The target was an XRE family transcriptional regulator.

Target sequence: MDSASELRERVKTMRRSAMAAALRNINLHVFKSKASAKQLSEYVADRLEVEPIEVRLWLIGEGVPESHVAGLLAVLNENSVWARHQLLPSERLAKAYEEDLYA

Starting minibinder sequence: NIFSKALKMVKEAKEKGLTKKEFVKMLEKFVKKNESEFRREFGKNRKKYEKLFMFDYVEMFENGTDIDEIEELL

Predicted starting complex, target first:
């Protein structure tokens, strides 16, 4: 696998992890960490006007799609401070994290 | 559910040192065995969502470093 492909794979992993962190944040602040996975996906899906299955597909895939970033940020920012780059880290940001891991 | 079961399959396959080809075959058997569940979950978009499901779990098998943190959210 070439370097560009490796970086794209790492960006996907970072975006997936960011989605997981976003759901945990919502669980913490909205549900006091008591929601089930099903309740979380349903809550987010309802707020973003998507199907709950799509939220689960995001979680195993590439995180929140760009078309829904603003909506998810609005949900997160009701109780937290999140920026776009925390949900959609760039290739440049992924590269910086990789360098830190090898330092 | 099919998402958490497939994630456990990724973990087991990595622990056993399976090849990509072996994991794909395992996952294809899983999808076939659970056909009714996939029909119920994915509805009329089944073909599209099954492709994404297969692709994403193979990617996690090959490159995933965040499997445990996702598992409880599925």

All structures and outcomes reported here were predicted by a structural model, and none has been verified by measurement.

The first variant was p.Tyr57Ala + p.Asp66Asn + p.Leu73Phe. Binder Tyr57 had rested on target Ile60, Asp66 had engaged target Thr13, Arg16 and Ser17, and Leu73 had covered target Ala20, Leu23, Arg24 and Leu59. The variant underperformed the starting design in silico. Phe73 reached further, to target Leu40, but Ala57 lost Ile60 and neutral Asn66 gave up the salt bridge to Arg16. These losses may have outweighed the added packing.

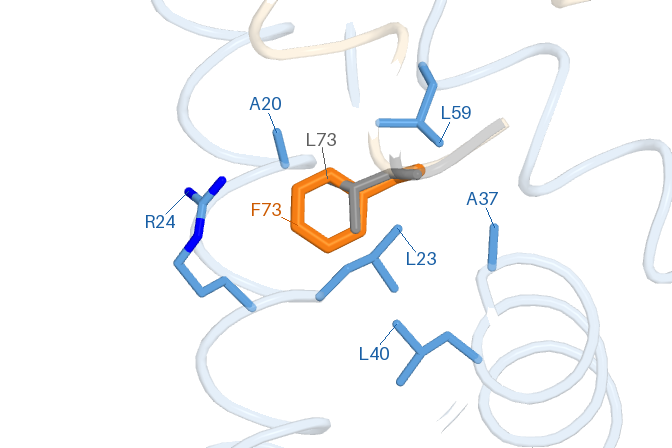
Binder change p.Leu73Phe near target Ala20, Leu23, Arg24, Leu40 and Leu59, with the old side chain gray, the new one orange and target residues blue. In every panel, a dashed line is a polar contact in that particular model; only those that persist from model to model count as bonds in the text.

In p.Asp66Leu + p.Glu72Leu, leucines replaced two binder acids that had formed salt bridges with target Arg16 and Arg24, respectively. Binding was predicted to weaken greatly, and the binder could not be placed reliably. Leucine can neither pair with arginine's charge nor accept a hydrogen bond, which probably made it a poor match for this polar stretch.

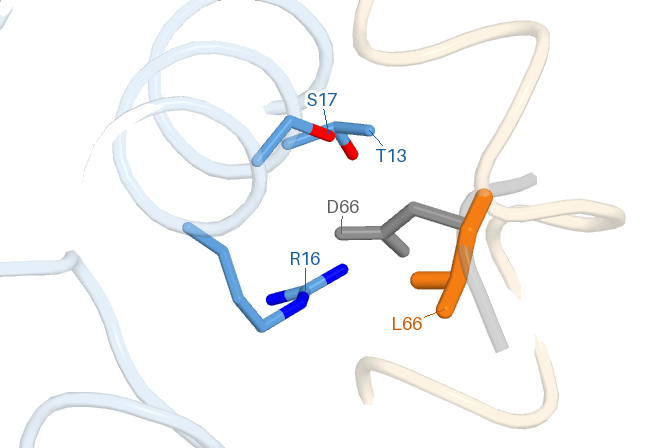
Change p.Asp66Leu, overlaid on the earlier pose, beside target Thr13, Arg16 and Ser17.

Variant p.Glu59Asp + p.Asn63Pro altered binder helix 3 and the following loop, where Glu59 had lain near the like-charged target Glu9 and Asn63 had touched it. It underperformed in silico. Asp59 formed salt bridges with target Lys12 and Arg16 but remained near Glu9, while Pro63 made no lasting contact. Proline may also have constrained the loop unfavorably.

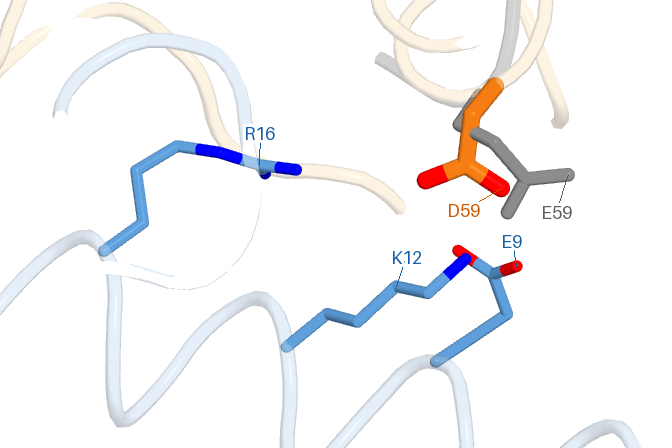
Change p.Glu59Asp with target Glu9, Lys12 and Arg16.

Next came p.Glu41Pro + p.Glu72Ala + p.Leu74Gln. The binder's glutamates had paired with target Arg56 and Arg24, respectively, and its terminal Leu74 had lain against target Leu59 and Ile60. Predicted binding weakened sharply, with no dependable arrangement of the complex. A proline within helix 2, the removed charges and a polar group facing hydrophobic residues were all plausible causes.

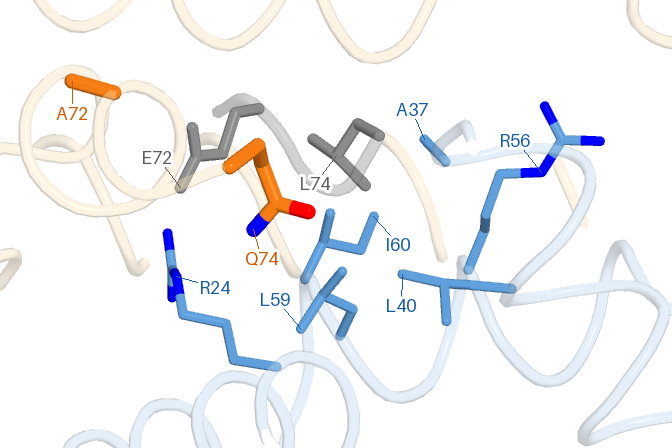
Changes p.Leu74Gln and p.Glu72Ala, overlaid on the earlier pose, with target Arg24, Arg56, Leu59 and Ile60.

In p.Asp56Ala + p.Leu73Tyr, the affected binder residues were Asp56, which had contacted target Ile60 and Gly61, and Leu73, which had covered target Ala20, Leu23, Arg24 and Leu59. The pair was predicted to strengthen binding, and the variant became the current lead. Ala56 retained Ile60, Tyr73 exchanged Leu59 for target Leu40, and binder Ile70 also reached Ile60. The salt bridge from binder Glu72 to Arg24 disappeared, so it seemed dispensable here. Removing a charge beside Ile60 may have helped, as may the ring, although Phe73 had reached Leu40 in an unsuccessful combination.

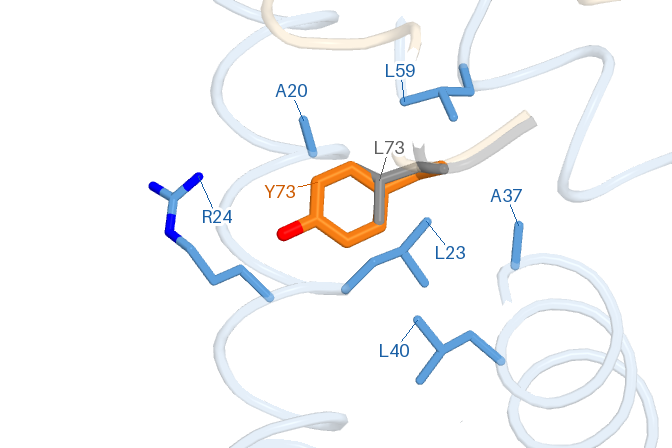
Change p.Leu73Tyr among target Ala20, Leu23, Arg24, Leu40 and Leu59.

Variant p.Ala56Glu + p.Leu74Val changed two binder residues that had touched target Ile60, with Leu74 also meeting target Leu59. It underperformed the current lead in silico. Glu56 gained a salt bridge to target Lys12 but approached the like-charged target Glu62. The shorter Val74 kept only a backbone hydrogen bond with target Arg56, and binder Ile70 also left Leu59 and Ile60. Poorer coverage of this hydrophobic pair was a likely cost.

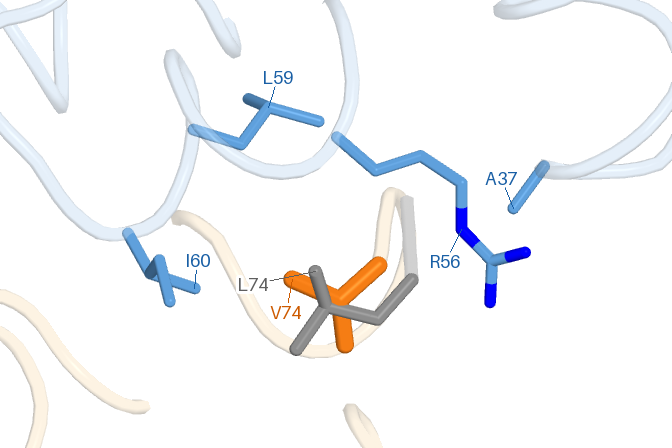
Change p.Leu74Val near target Arg56, Leu59 and Ile60.

Three changes were combined in p.Phe3Asp + p.Tyr57Phe + p.Ile70Thr. Binder Phe3 had spanned target Ile53, Arg56, Leu57 and Ile60, Tyr57 had touched Ile60, and Ile70 had met target Arg16, Leu59 and Ile60. A large weakening of binding was predicted, and the binder's position became uncertain. Placing aspartate and threonine against a mostly nonpolar surface probably mattered more than removing the tyrosine hydroxyl.

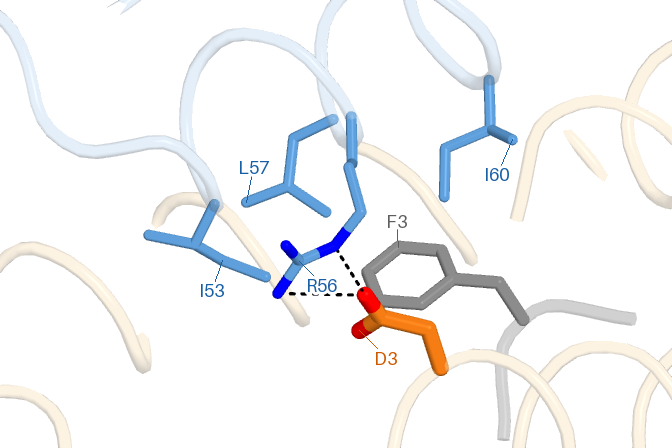
Change p.Phe3Asp with target Ile53, Arg56, Leu57 and Ile60.

In p.Phe42Ile + p.Leu74Trp, binder Phe42 had rested on target Ile53, and Leu74 on target Leu59 and Ile60. The variant underperformed by a wide margin in silico. Ile42 kept its partner, whereas Trp74 lay against target Ala37 and Leu59, away from Ile60. Binder Phe3 also lost Ile60, and binder Tyr49 lost target Leu57, suggesting that the bulky indole may have disturbed the wider fit.

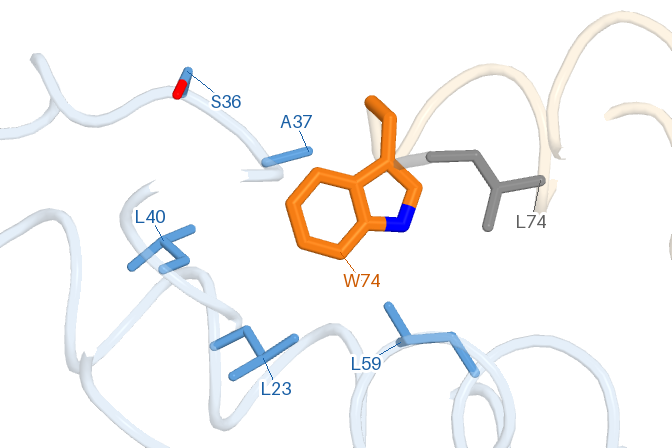
Change p.Leu74Trp, with the old binder overlaid on the new pose, near target Leu23, Ala37, Leu40 and Leu59.

Variant p.Tyr57Met + p.Met60Leu exchanged two side chains in binder helix 3. Both had contacted target Ile60, and Met60 had also touched target Arg16. It outperformed the current lead in silico and replaced it. The new residues kept the same partners, while binder Asp66 regained its salt bridge to Arg16 and Leu74 added contact with target Arg56. A closer aliphatic fit around Ile60 was possible, but the contacts did not show which change helped.

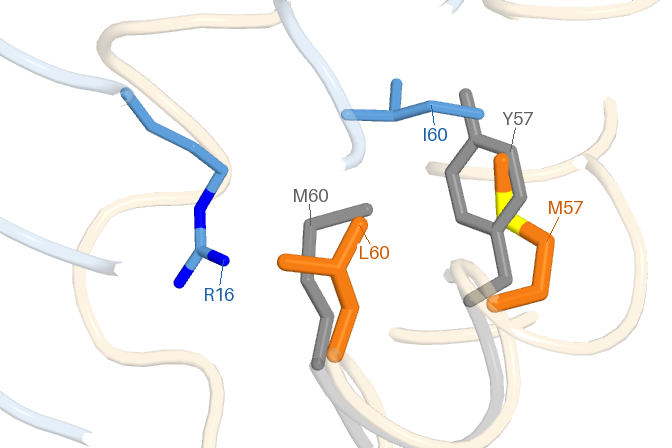
Changes p.Met60Leu and p.Tyr57Met beside target Arg16 and Ile60.

The next variant was p.Asn63Ser + p.Glu69Asp + p.Leu74Phe. Binder Asn63 had touched target Glu9, Glu69 had hydrogen-bonded to target Ser17, and Leu74 had met target Arg56, Leu59 and Ile60. The combination was predicted to weaken binding. Phe74 preserved those contacts, but Ser63 and Asp69 only grazed the target, and binder Asp66 lost its salt bridge. The shorter polar side chains may have lacked reach, despite new hydrogen bonds from binder Thr65 to target Thr13 and Arg16.

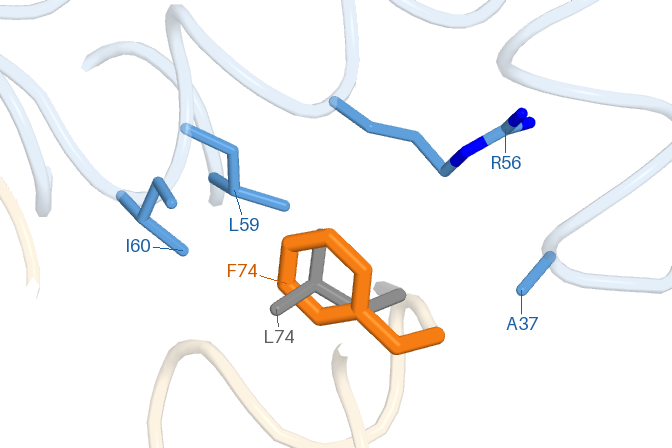
Change p.Leu74Phe near target Arg56, Leu59 and Ile60.

In p.Glu59Arg + p.Ile70Leu + p.Tyr73Met, binder Glu59 had paired with target Lys12 near Glu9. Ile70 had contacted target Arg16, Leu59 and Ile60, and Tyr73 had covered target Ala20, Leu23, Arg24 and Leu40. This variant underperformed in silico. Arg59 formed a salt bridge with Glu9, but Leu70 retained only Arg16 and Met73 no longer reached Leu40. The reduced hydrophobic packing may have masked any benefit from the charge reversal.

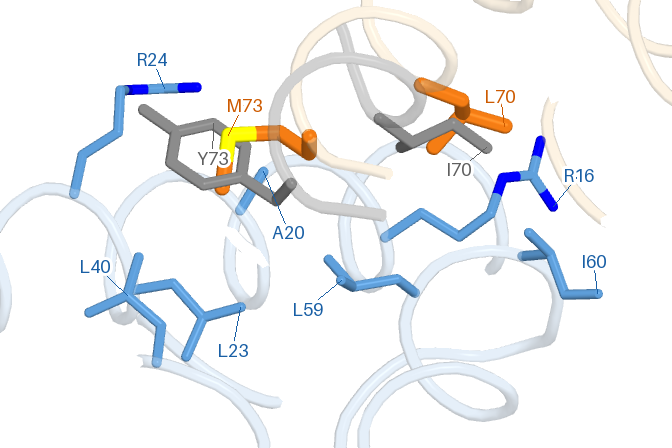
Changes p.Tyr73Met and p.Ile70Leu with target Arg16, Leu23, Leu40, Leu59 and Ile60.

Variant p.Phe3Ile + p.Asp66Glu replaced the binder ring lying across target Ile53, Arg56, Leu57 and Ile60, and lengthened the acid that had engaged target Thr13 and Arg16. Predicted binding was essentially unchanged, and the current lead was retained. Ile3 touched only Ile60, while Glu66 kept the salt bridge and lay more closely along Arg16. Either both changes were tolerated or their effects offset each other.

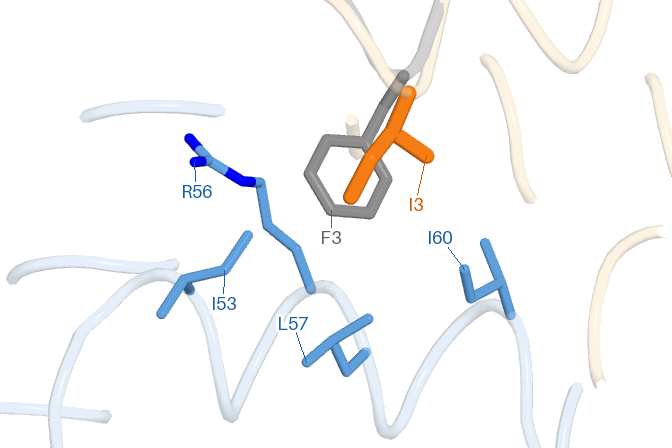
Change p.Phe3Ile with target Ile53, Arg56, Leu57 and Ile60.

In p.Phe3Arg + p.Phe53Leu + p.Leu74Lys, binder Phe3 and Leu74 had together covered target Ile53, Arg56, Leu57, Leu59 and Ile60, while binder Phe53 had only brushed Leu57 and Ile60. The variant fell far below the current lead in silico, and no reliable binding geometry emerged. Two positive charges probably suited neither the hydrophobic surface nor the neighboring Arg56.

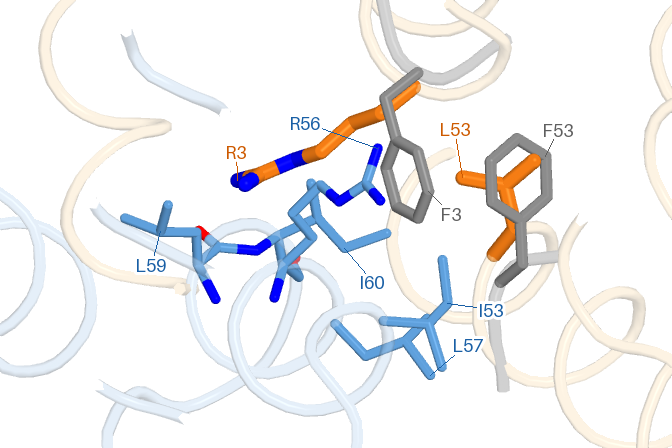
Changes p.Phe3Arg and p.Phe53Leu, overlaid on the earlier pose, near target Ile53, Arg56, Leu57 and Ile60.

Variant p.Phe55Lys + p.Glu59Arg + p.Gly64Pro followed. Binder Phe55 and Gly64 had made no persistent target contact, and Glu59 had paired with target Lys12 near Glu9. These changes were predicted to strengthen binding and were carried forward in the current lead. Arg59 bridged target Glu9 and Glu62 despite the nearby Lys12, while Lys55 and Pro64 only skimmed the target. Binder Asn63 gained hydrogen bonds to target Thr13 and Arg16, and Asp66 replaced binder Glu69 in bonding to target Ser17. Better charge matching and a stiffer loop may both have contributed, this time with binder Ile70 and Tyr73 intact.

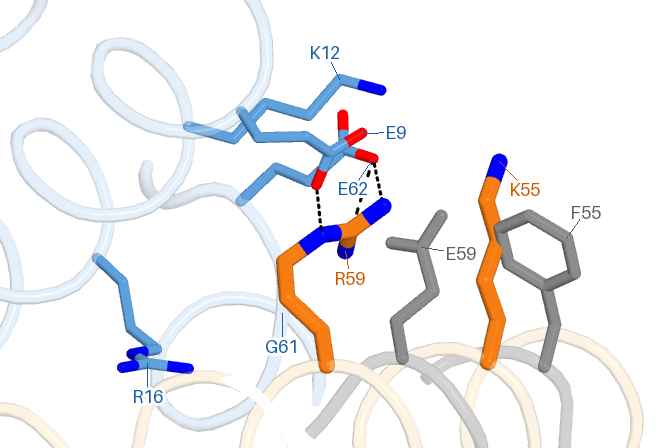
Changes p.Glu59Arg and p.Phe55Lys with target Glu9, Lys12, Arg16 and Glu62.

Both changes in p.Phe38His + p.Glu41Ala fell in binder helix 2, where Phe38 had no regular target partner and Glu41 only lightly touched target Ile53 and Arg56. The variant underperformed in silico. His38 remained off the interface, and Ala41 just grazed Ile53. The contacts did not explain the decline, although the binder's own packing may have suffered.

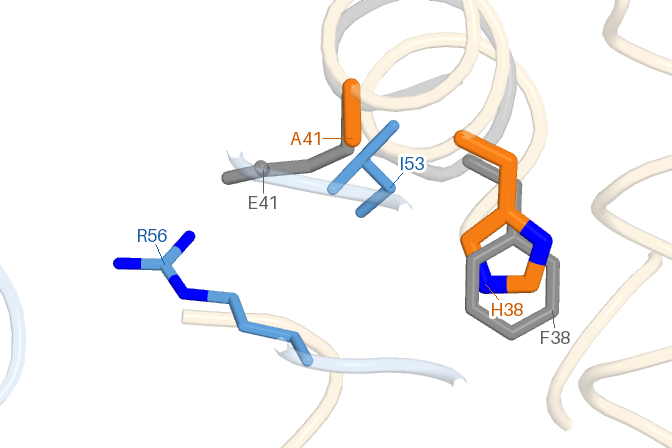
Changes p.Glu41Ala and p.Phe38His, shown with target Ile53 and Arg56.

In p.Phe42Asp + p.Leu74Gln, binder Phe42 had covered target Ile53, and Leu74 had met target Arg56, Leu59 and Ile60. Binding was predicted to weaken markedly. Asp42 lost contact, Gln74 made only a hydrogen bond to Arg56, and binder Asn63 lost its hydrogen bonds. The new polar contact apparently could not compensate for losing nonpolar packing at both sites.

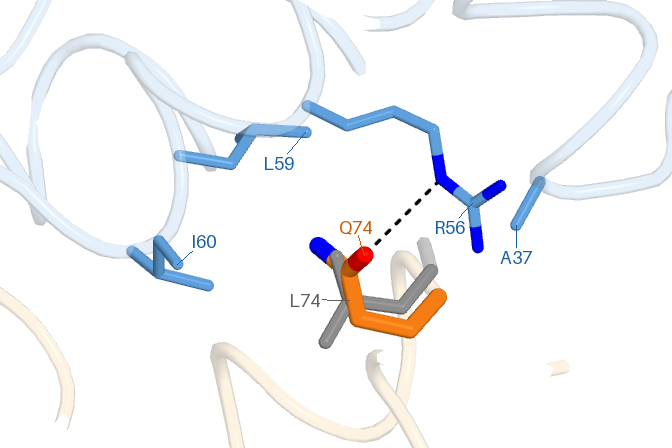
Change p.Leu74Gln near target Arg56, Leu59 and Ile60.

Variant p.Glu41Asp + p.Leu74Glu shortened the binder acid that had skimmed target Ile53 and Arg56, and placed another acid where Leu74 had met target Arg56, Leu59 and Ile60. It underperformed severely in silico. Asp41 remained peripheral. Glu74 formed a salt bridge with Arg56 but left the hydrophobic pair, and binder Met57 also lost Ile60. Even a complementary charge seemed a poor substitute for leucine's packing.

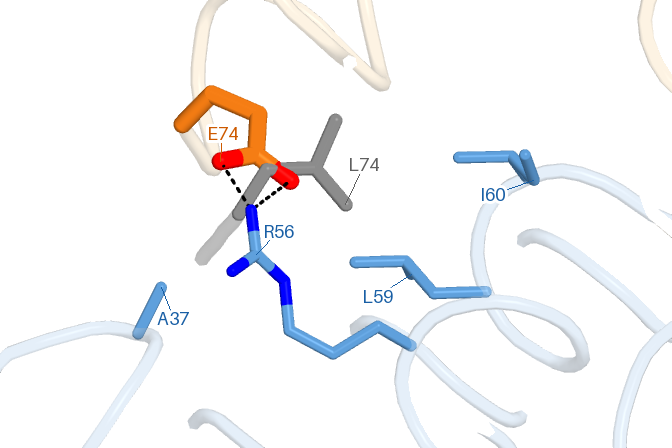
Change p.Leu74Glu near target Arg56, Leu59 and Ile60.

In p.Phe3Ile + p.Arg59Lys, binder Phe3 had spanned target Ile53, Arg56, Leu57 and Ile60, and Arg59 had bridged target Glu9 and Glu62. Weaker binding was predicted. Ile3 again touched only Ile60. Lys59 lost both salt bridges while staying near the like-charged target Lys12, and binder Asn63 and Asp66 lost hydrogen bonds. Because Ile3 had appeared earlier without a net penalty, the likelier cause was the loss of arginine's broad guanidinium group, which can engage two acids at once.

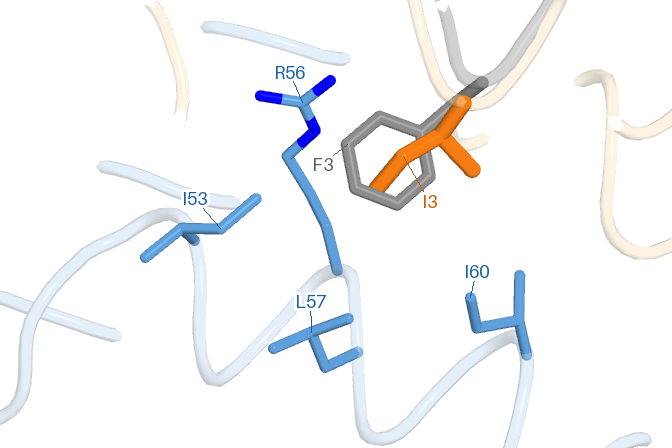
Change p.Phe3Ile with target Ile53, Arg56, Leu57 and Ile60.

The best design overall carried p.Phe55Lys + p.Asp56Ala + p.Tyr57Met + p.Glu59Arg + p.Met60Leu + p.Gly64Pro + p.Leu73Tyr. It far outperformed the starting design in silico, and its interface was predicted with confidence.

Final sequence: NIFSKALKMVKEAKEKGLTKKEFVKMLEKFVKKNESEFRREFGKNRKKYEKLFMKAMVRLFENPTDIDEIEEYL

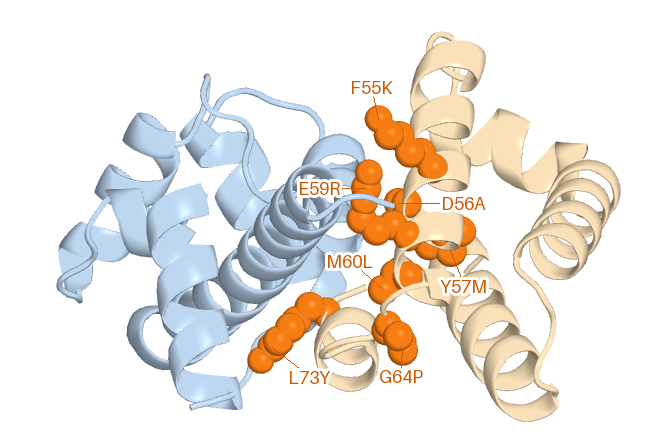
The final complex, with the target pale blue, the binder pale orange and side chains that differ from the start as orange spheres.

Overall, the predictions favored hydrophobic coverage of target Ile53, Leu57, Leu59 and Ile60. Binder Phe3, Phe42 and Tyr49 covered the Ile53 end, Ala56 and Met57 met Ile60, and Ile70 and Leu74 lay against both Leu59 and Ile60. Binder Tyr73 extended the coverage to target Leu23 and Leu40. On the polar side, the predictions favored arginine at binder position 59 between target Glu9 and Glu62, provided the hydrophobic packing was preserved. They also favored Leu60 against target Arg16 and a polar loop, in which binder Asn63, Thr65 and Asp66 engaged target Thr13, Arg16 and Ser17.

The predictions disfavored polar or charged residues at binder positions 3, 42, 70 and 74, and loss of the acid at position 66. Every variant that replaced Leu74, whether with a smaller, larger or more polar residue, underperformed in silico, and new salt bridges did not rescue variants that gave up hydrophobic packing. Because changes were always tested in combination, these preferences for individual positions remained inferences.